Mutations in a 93-residue minibinder against a Gordonia DUF3168 domain-containing protein

The target is a DUF3168 domain-containing protein from Gordonia; the sequence shown may be one domain of it.

Target sequence: MTDTVVFPKVEAELVRVLGERLPGLPVAAQVRPQVIPESGCVLVLAVGGTGRTLALSQRLVQVFVWAGTASAAAALIEQVVAAVVDAGRDPAEKRVRGVGVAGEPSFNPDPDSSMPRYSATLILVVRGKPTG

Starting binder, the first reference: SSEELKEELKEVAEEVLKEIEEALEKIKKGEEPDLDLTEEELEEMKKMVEEAIKNFTLENMKNLLMVFLAMMGQSPKAEEGFELLKKLIKENQ

In silico complex, binder last:
Amino acid sequence: MTDTVVFPKVEAELVRVLGERLPGLPVAAQVRPQVIPESGCVLVLAVGGTGRTLALSQRLVQVFVWAGTASAAAALIEQVVAAVVDAGRDPAEKRVRGVGVAGEPSFNPDPDSSMPRYSATLILVVRGKPTG
Amino acid sequence: SSEELKEELKEVAEEVLKEIEEALEKIKKGEEPDLDLTEEELEEMKKMVEEAIKNFTLENMKNLLMVFLAMMGQSPKAEEGFELLKKLIKENQ
């Protein structure tokens, strides 16, 4: 047996975490949603990483949040960031750890929509899955 | 300065080693360690941390901080680890 570890897509882990902690919030991975609801939605996008061990991989993830007003988008991205940070501190969470903010939430207009958008960048650690 | 960073990283390493030893002790007691880490995975992490304090290469320092963030993410000290990692990335680019 080799000590091969498979790391699931970090976007999938964040879709799961956000679905558990902010139920009802639409969350897309990698690809911008075609329909953007005024009640809000989120896009998560893996943008890199800095290292790994046998079990752990450090990842950088960009988060985009739209809502019907700039004030609503700003409030929503703070809730999203807090939910992911809290997940990384929760003993019951087994796959996501050590969540921090690498880029603070900021206004990031979407060139393809008039709906306000904020973005942030998160650092986190993912626990990989041993093969076999 | 370089010496101040090394001192901070040695302190981080001491805390991480304590957490790794506590996780290894849980395995000896038949308890589940955090993140379902195995003895082999914990021993590898321990060796990586020990190497990092012997050789302060960029790679070793990043590895130390990654293990710290994973093991200490529930600690108030996690924010210090994020700041050190951001500083390291910035200074070595």

Every structure, contact and outcome below was computed by a model, and none has been checked at the bench.

The first mutant combined L35D, A70D and I89Q. In the binder's loop before helix 2, L35 packed on the target's K94 and R127 and made a backbone H-bond to R127. A70, on helix 3, packed on the target's L56, and I89, on helix 4, only grazed T50. This mutant was a poorer predicted binder, so the reference stayed as it was. D70 did gain salt bridges with the target's R97 and R127, but D35 kept little more than a touch on R127 and Q89 reached nothing steadily. The new charge pairs probably did not make up for the contacts lost around them, though three mutations together can't be separated.

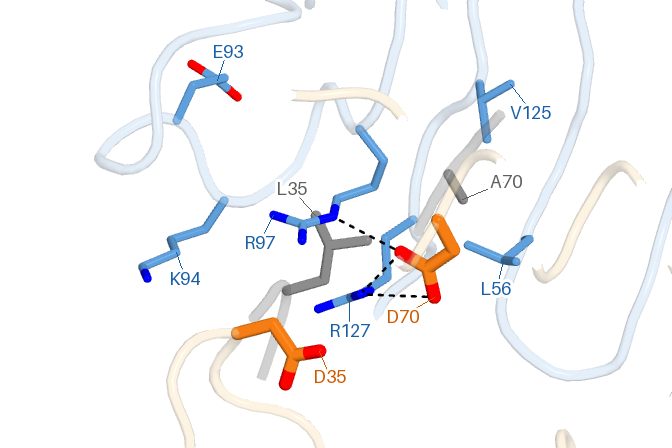
Close-up of L35D and A70D, with the old side chains in gray, the new ones in orange and target residues L56, E93, K94, R97, V125 and R127 in blue. Throughout, dashed lines are the polar contacts of just the one model drawn; the text goes by what most predictions agree on, which may be fewer bonds.

Next came E41Q, A70V and K86G, again on the starting design. E41, on helix 2, packed on the target's A55 and formed a salt bridge with R127. A70 sat against L56, and the side chain of K86, on helix 4, H-bonded to the backbone of V101. The mutant came out about level with the reference in the predictions and was not carried forward. Q41 could no longer pair with R127 by charge, and it turned to L54 instead. The binder's D36 picked up a salt bridge with R127, which may have offset that loss. V70 packed on V125 and G86 touched nothing steadily.

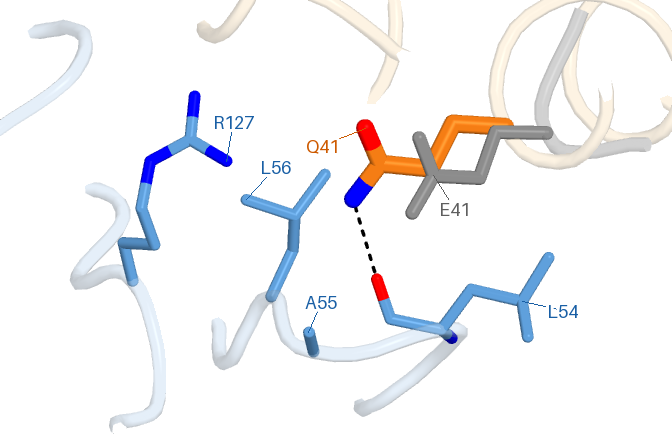
Close-up of E41Q, with the old binder laid onto the new pose and target residues L54, A55, L56 and R127 drawn.

The third mutant had one mutation, L37R, in the same loop as L35. L37 had only light contact with the target's A55 and R127. With arginine there, the mutant was a poorer predicted binder, and L37 stayed. The model didn't settle on a reliable placement, so new contacts can't be read. A likely reason is charge: the target already has K94, R97 and R127 in this area, and another positive group would be repelled.

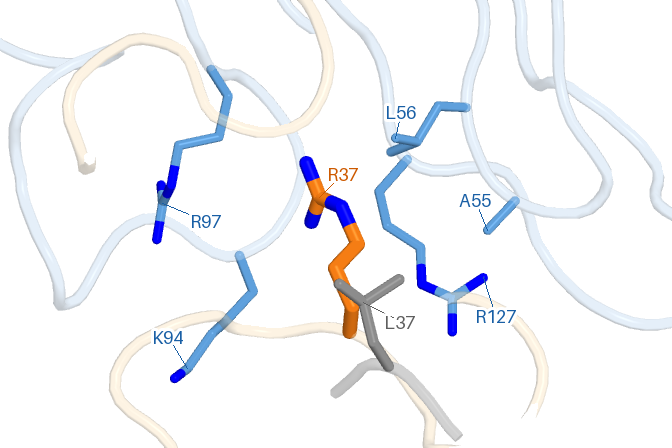
Close-up of L37R, with the mutant laid onto the earlier design's pose and target residues A55, L56, K94, R97 and R127 drawn.

M72Q was also tested alone. M72 lies in the loop between helices 3 and 4 and had no steady contact with the target. The mutant was a better predicted binder and became the new reference, so Q72 was carried forward. Q72 packed on the target's R89 and G98, and its side chain H-bonded to the backbone of V99. A polar side chain that can H-bond probably suits this spot better than methionine. D36 also gained a salt bridge and a backbone H-bond with R97.

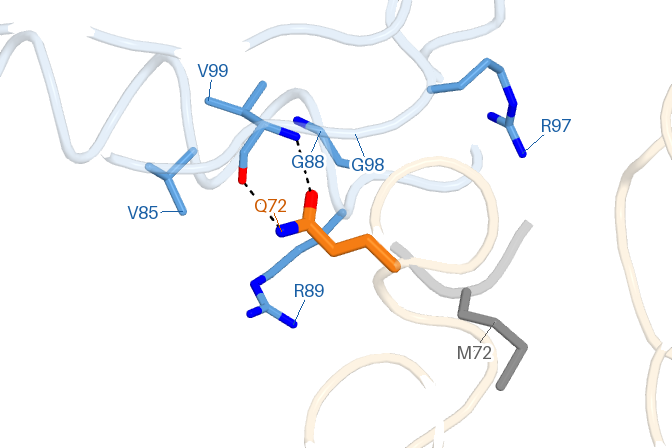
Close-up of M72Q beside target residues V85, G88, R89, R97, G98 and V99.

On that reference, D36Q, E44T and M66D were combined. D36 formed salt bridges with the target's K94 and R97 and backbone H-bonds to R97 and R127. E44, on helix 2, packed on T53 and L54, and its side chain H-bonded to T53 and to the backbone of L54 and A55. M66, on helix 3, packed on G51, R52, T53, Q58 and V125, with a backbone H-bond to Q58. The result was a far poorer predicted binder, and all three mutations were dropped. No reliable pose came back, so the new contacts are unknown. Swapping D36 for a neutral residue near two positive ones probably hurt, but the shares of the three mutations can't be told apart.

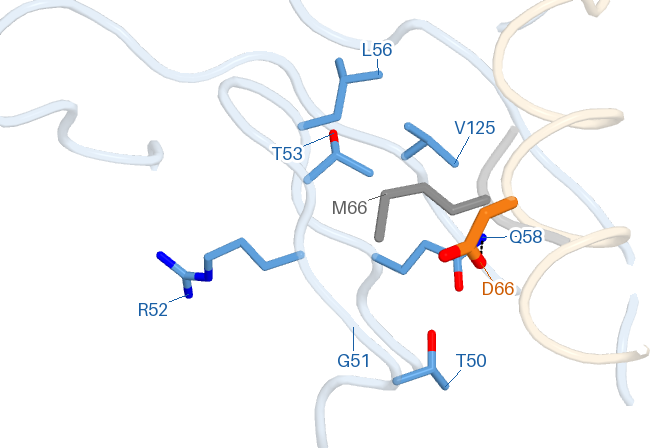
Close-up of M66D, with target residues T50, G51, R52, T53, L56, Q58 and V125 drawn.

Then came Q72L, E79W and F82L. Q72 had the contacts just described with R89, G98 and V99. E79, on helix 4, formed a salt bridge with the target's R89, and F82, one turn further on, packed on G100. This mutant was a far poorer predicted binder, so the reference kept Q72, E79 and F82. Again the model was unsure where the binder sat. The changes removed an H-bonding side chain, a negative charge facing an arginine and an aromatic ring, and any of these could have contributed.

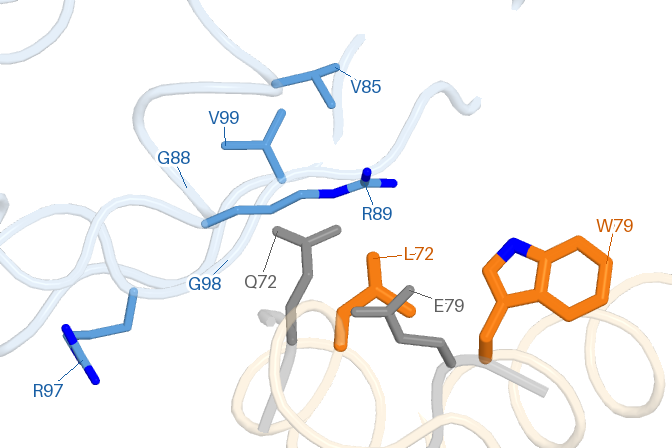
Close-up of Q72L and E79W, with target residues V85, G88, R89, R97, G98 and V99 drawn.

E14K reversed a charge on helix 1, where E14 had no steady contact with the target. The mutant was an equally good predicted binder, near enough, and E14 stayed in the reference. K14 didn't touch the target either, which probably explains why so little changed.

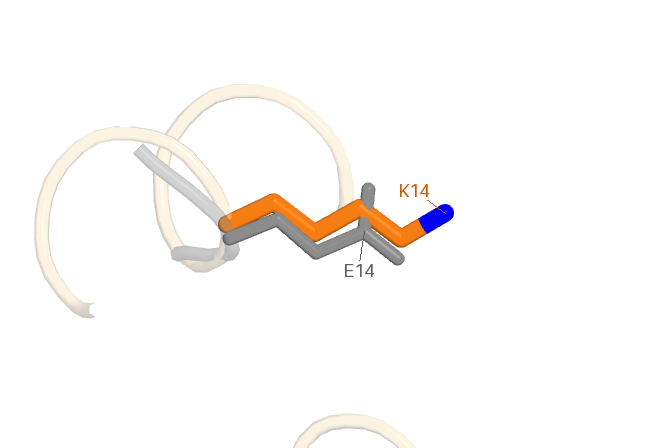
Close-up of E14K, with no target residue close enough to be drawn.

L69V trimmed a side chain on helix 3. L69 packed on the target's I123 and V125. The mutant was again about as good a predicted binder as the reference, and L69 was kept. V69 still packed on I123 and V125 and added G98 and V99. Both residues are greasy and branched, so it is reasonable that either would fit. Elsewhere D36 lost its salt bridge with K94 and Q72 lost its packing on R89, which may have cancelled any gain.

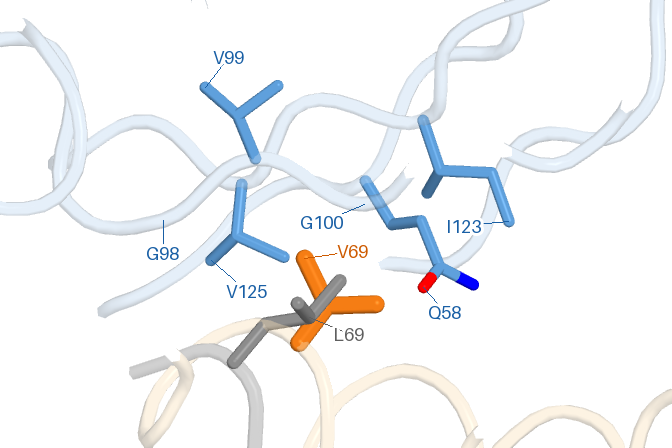
Close-up of L69V beside target residues Q58, G98, V99, G100, I123 and V125.

L65A, M66S and E79F were made together. L65, on helix 3, packed on the target's Q58 and I123. M66 had its broad contact with G51, R52, T53, Q58 and V125, and E79 had its salt bridge with R89. The mutant was a poorer predicted binder, and none of the three was carried forward. A65 barely reached Q58, S66 kept only an H-bond to Q58, and F79 made slight contact with R89. Smaller side chains at 65 and 66 probably gave up buried contact, while phenylalanine could not replace the charge of E79. The mutant doesn't show which mattered most.

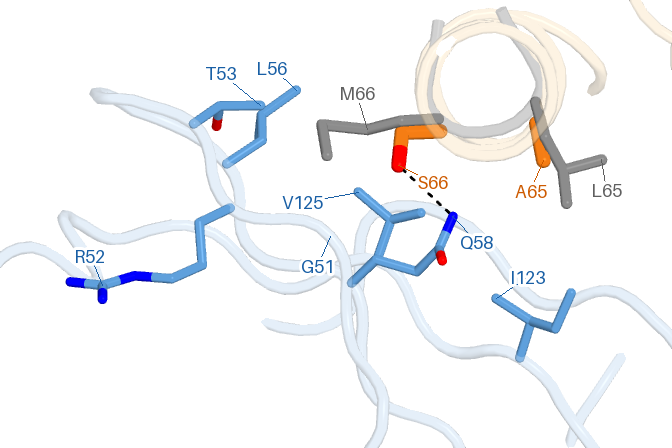
Close-up of L65A and M66S, with target residues G51, R52, T53, L56, Q58, I123 and V125 drawn.

L69V then returned, this time with M45L and K62M. M45, on helix 2, packed on the target's L56, K62, on helix 3, made a backbone H-bond to Q58, and L69 packed on I123 and V125. This mutant was a better predicted binder, and all three mutations entered the reference. L45 still packed on L56 and M62 kept its backbone H-bond. V69 spread over G98, V99, I123 and V125, as it had when tested alone. Since L69V alone had made little difference, the gain probably depended on M45L, K62M or the combination, but the contacts don't say which.

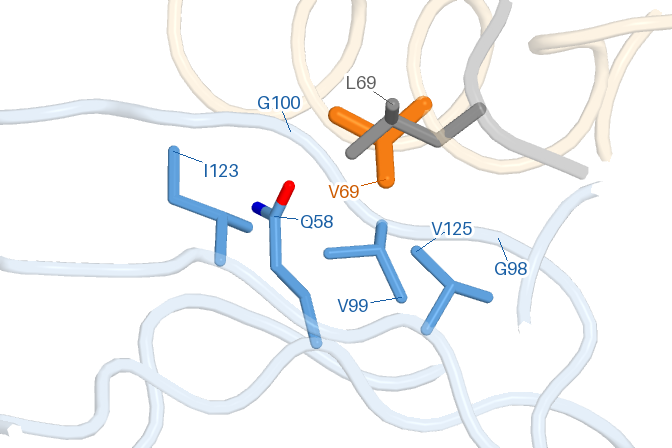
Close-up of L69V in the mutant with M45L and K62M, with target residues Q58, G98, V99, G100, I123 and V125 drawn.

E11K, E14K and E39K reversed three charges at once, two on helix 1 and one at the start of helix 2. None of the three glutamates had steady contact with the target. Predicted binding was about unchanged, and the glutamates stayed. The lysines didn't reach the target either, so these positions probably lie too far from it to matter much.

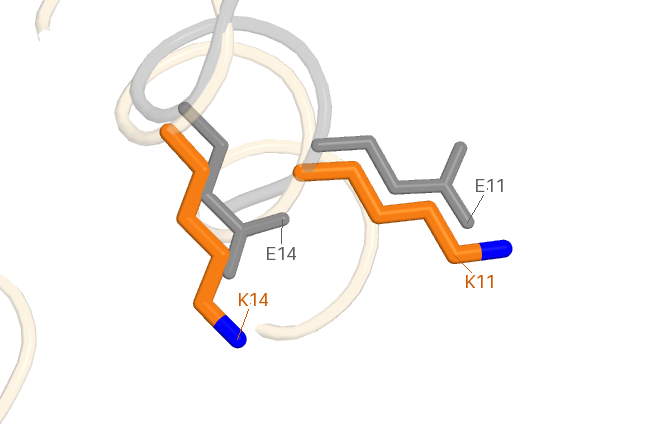
Close-up of E11K and E14K, with no target residue close enough to be drawn.

V49A, N63K and V69A followed. V49, on helix 2, and N63, on helix 3, had no steady contact with the target, whereas V69 packed on G98, V99, I123 and V125. The mutant was a far poorer predicted binder, and the reference did not change. A49 and K63 still touched nothing steadily, while A69 only grazed G98, V99 and V125. The loss of greasy bulk at 69 is the likeliest cause, but this mutant alone can't prove it.

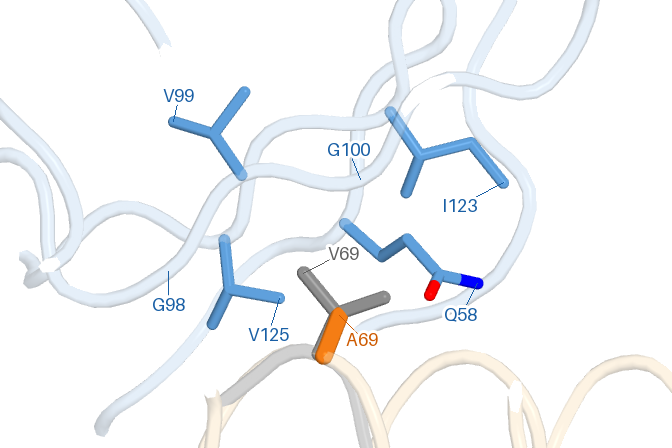
Close-up of V69A in the mutant with V49A and N63K, with target residues Q58, G98, V99, G100, I123 and V125 drawn.

V49A came back with M48L and L65M. M48, on helix 2, made slight contact with the target's T53, V49 had none, and L65 packed on Q58 and I123. The mutant was a better predicted binder, and L48, A49 and M65 became part of the reference. L48 now packed on T53, A49 still made no contact, and M65 covered the same two residues as L65. Such small shifts don't really explain the gain, and no single mutation can be credited.

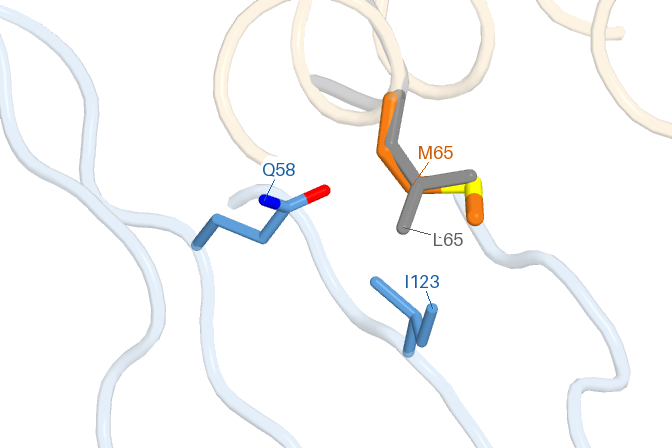
Close-up of L65M beside target residues Q58 and I123.

M66L, V69M and E79Q were next. M66 packed on the target's G51, R52, Q58 and V125 and made a backbone H-bond to Q58. V69 packed on G98, V99 and V125, and E79 paired with R89. This was a far poorer predicted binder, and the reference kept the old residues. M69 actually touched more of the target, adding I123 and L124. L66, however, lost G51, R52 and the backbone H-bond, and Q79 barely touched R89. Losing the charge pair at 79 is one plausible cause among the three.

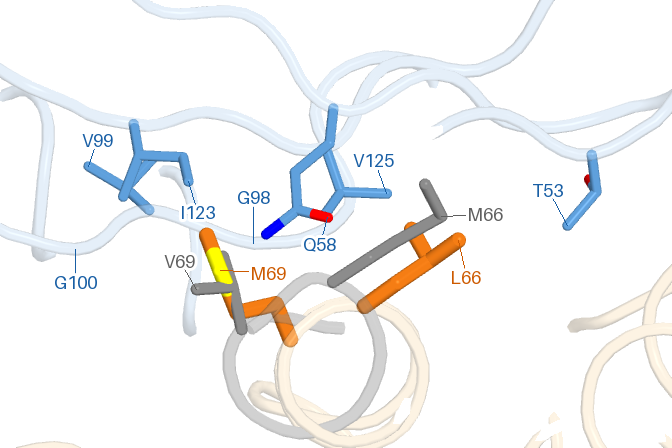
Close-up of M66L and V69M, with target residues T53, Q58, G98, V99, G100, I123 and V125 drawn.

V69A was then made alone. V69 still packed on G98, V99 and V125. The mutant was a far poorer predicted binder, and V69 stayed. A69 had only faint contact with R97, G98, V99 and V125. With nothing else mutated, the loss can be pinned on this position, and alanine is probably just too small to fill the space.

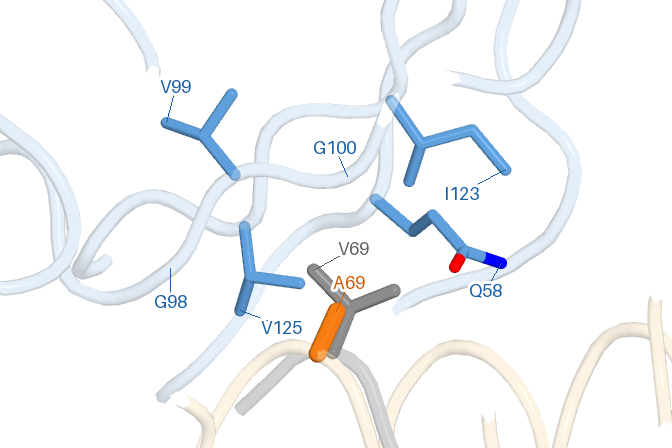
Close-up of V69A as a single mutation, with target residues Q58, G98, V99, G100, I123 and V125 drawn.

L48A removed most of the side chain that packed on the target's T53. Predicted binding held about steady, and L48 was kept. A48 had no steady contact, and M66 also lost its packing on G51 and R52. The touch on T53 therefore seems to be worth little.

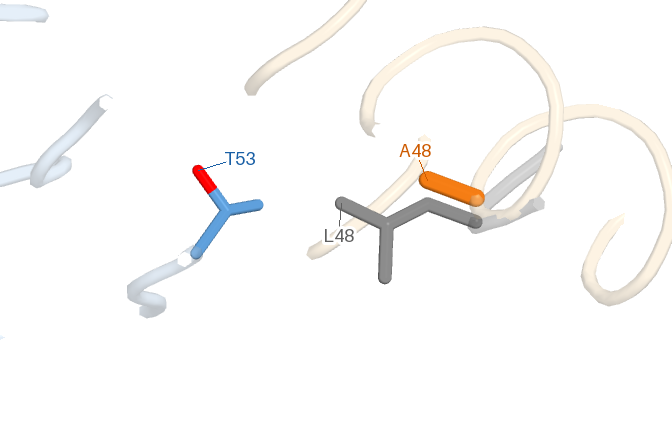
Close-up of L48A beside target residue T53.

E41A, A70L and E79Y were combined. E41 packed on the target's L56 and formed a salt bridge with R127, A70 made a backbone H-bond to R97, and E79 paired with R89. The mutant was a far poorer predicted binder, and none of the three was adopted. A41 and Y79 had no steady contact, while L70 packed on R97 and V125. Two negative charges facing arginines were lost together, which probably hurt, though the larger side chain at 70 may have contributed.

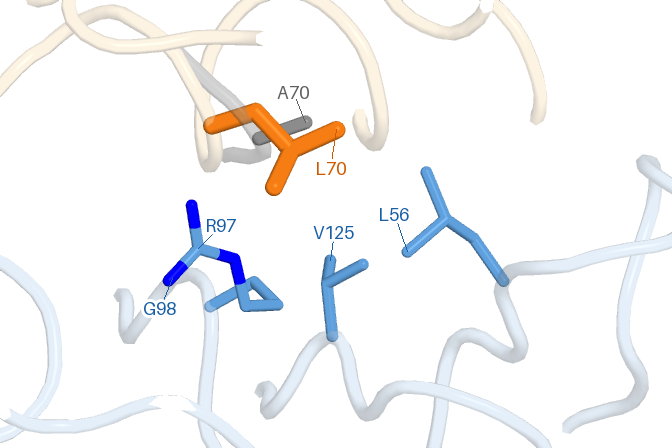
Close-up of A70L beside target residues L56, R97, G98 and V125.

The best design was therefore the reference set by M48L, V49A and L65M, which also carried M72Q, M45L, K62M and L69V. It was a far better predicted binder than the starting design.

Final binder: SSEELKEELKEVAEEVLKEIEEALEKIKKGEEPDLDLTEEELEELKKLAEEAIKNFTLENMMNLMMVFVAMQGQSPKAEEGFELLKKLIKENQ

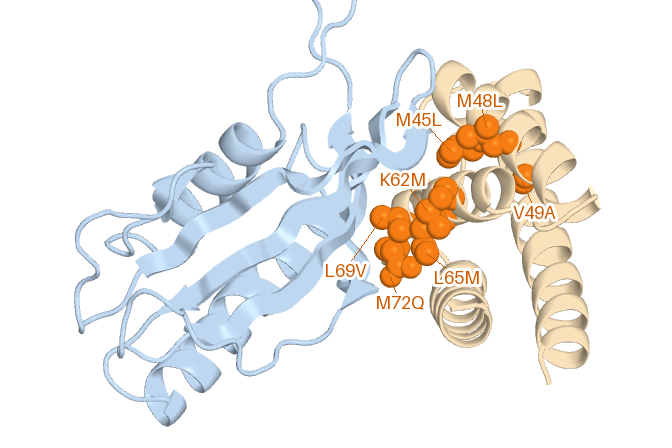
The whole final complex, with the target in pale blue, the binder in pale orange and the side chains that differ from the start as orange spheres.

What does this target want from a binder? The predictions favor a greasy face on helix 3, set against the target's Q58, G98, V99, I123 and V125. Position 69 is the clearest case: leucine and valine did about equally well, and alanine alone was far poorer. Methionine there appeared only in a poor combination. Leucine or methionine served at 65. At 66, methionine was the safe choice, since aspartate, serine and leucine all came in poorer mutants, though never alone.

Around that face, the target's arginines favor negative or H-bonding partners. Glutamate at 79 faces R89, and every mutant that replaced it was poorer, always with other mutations present. Glutamate at 41 faces R127; glutamine was tolerated in one combination, while alanine came in a much poorer one. D36 and E44 look worth keeping on similar, unisolated evidence. Glutamine at 72 is better supported, because M72Q alone brought a gain. Phenylalanine at 82 also looks worth keeping, though its only replacement was tested in company.

What to avoid is extra positive charge near K94, R97 and R127, as L37R suggested, and alanine at 69. Negative charge isn't welcome everywhere, either: the mutant with aspartates at 35 and 70 was poorer despite new salt bridges. Positions 11, 14 and 39 tolerated charge reversal, and 48 tolerated alanine, so the predictions give little reason to spend effort there.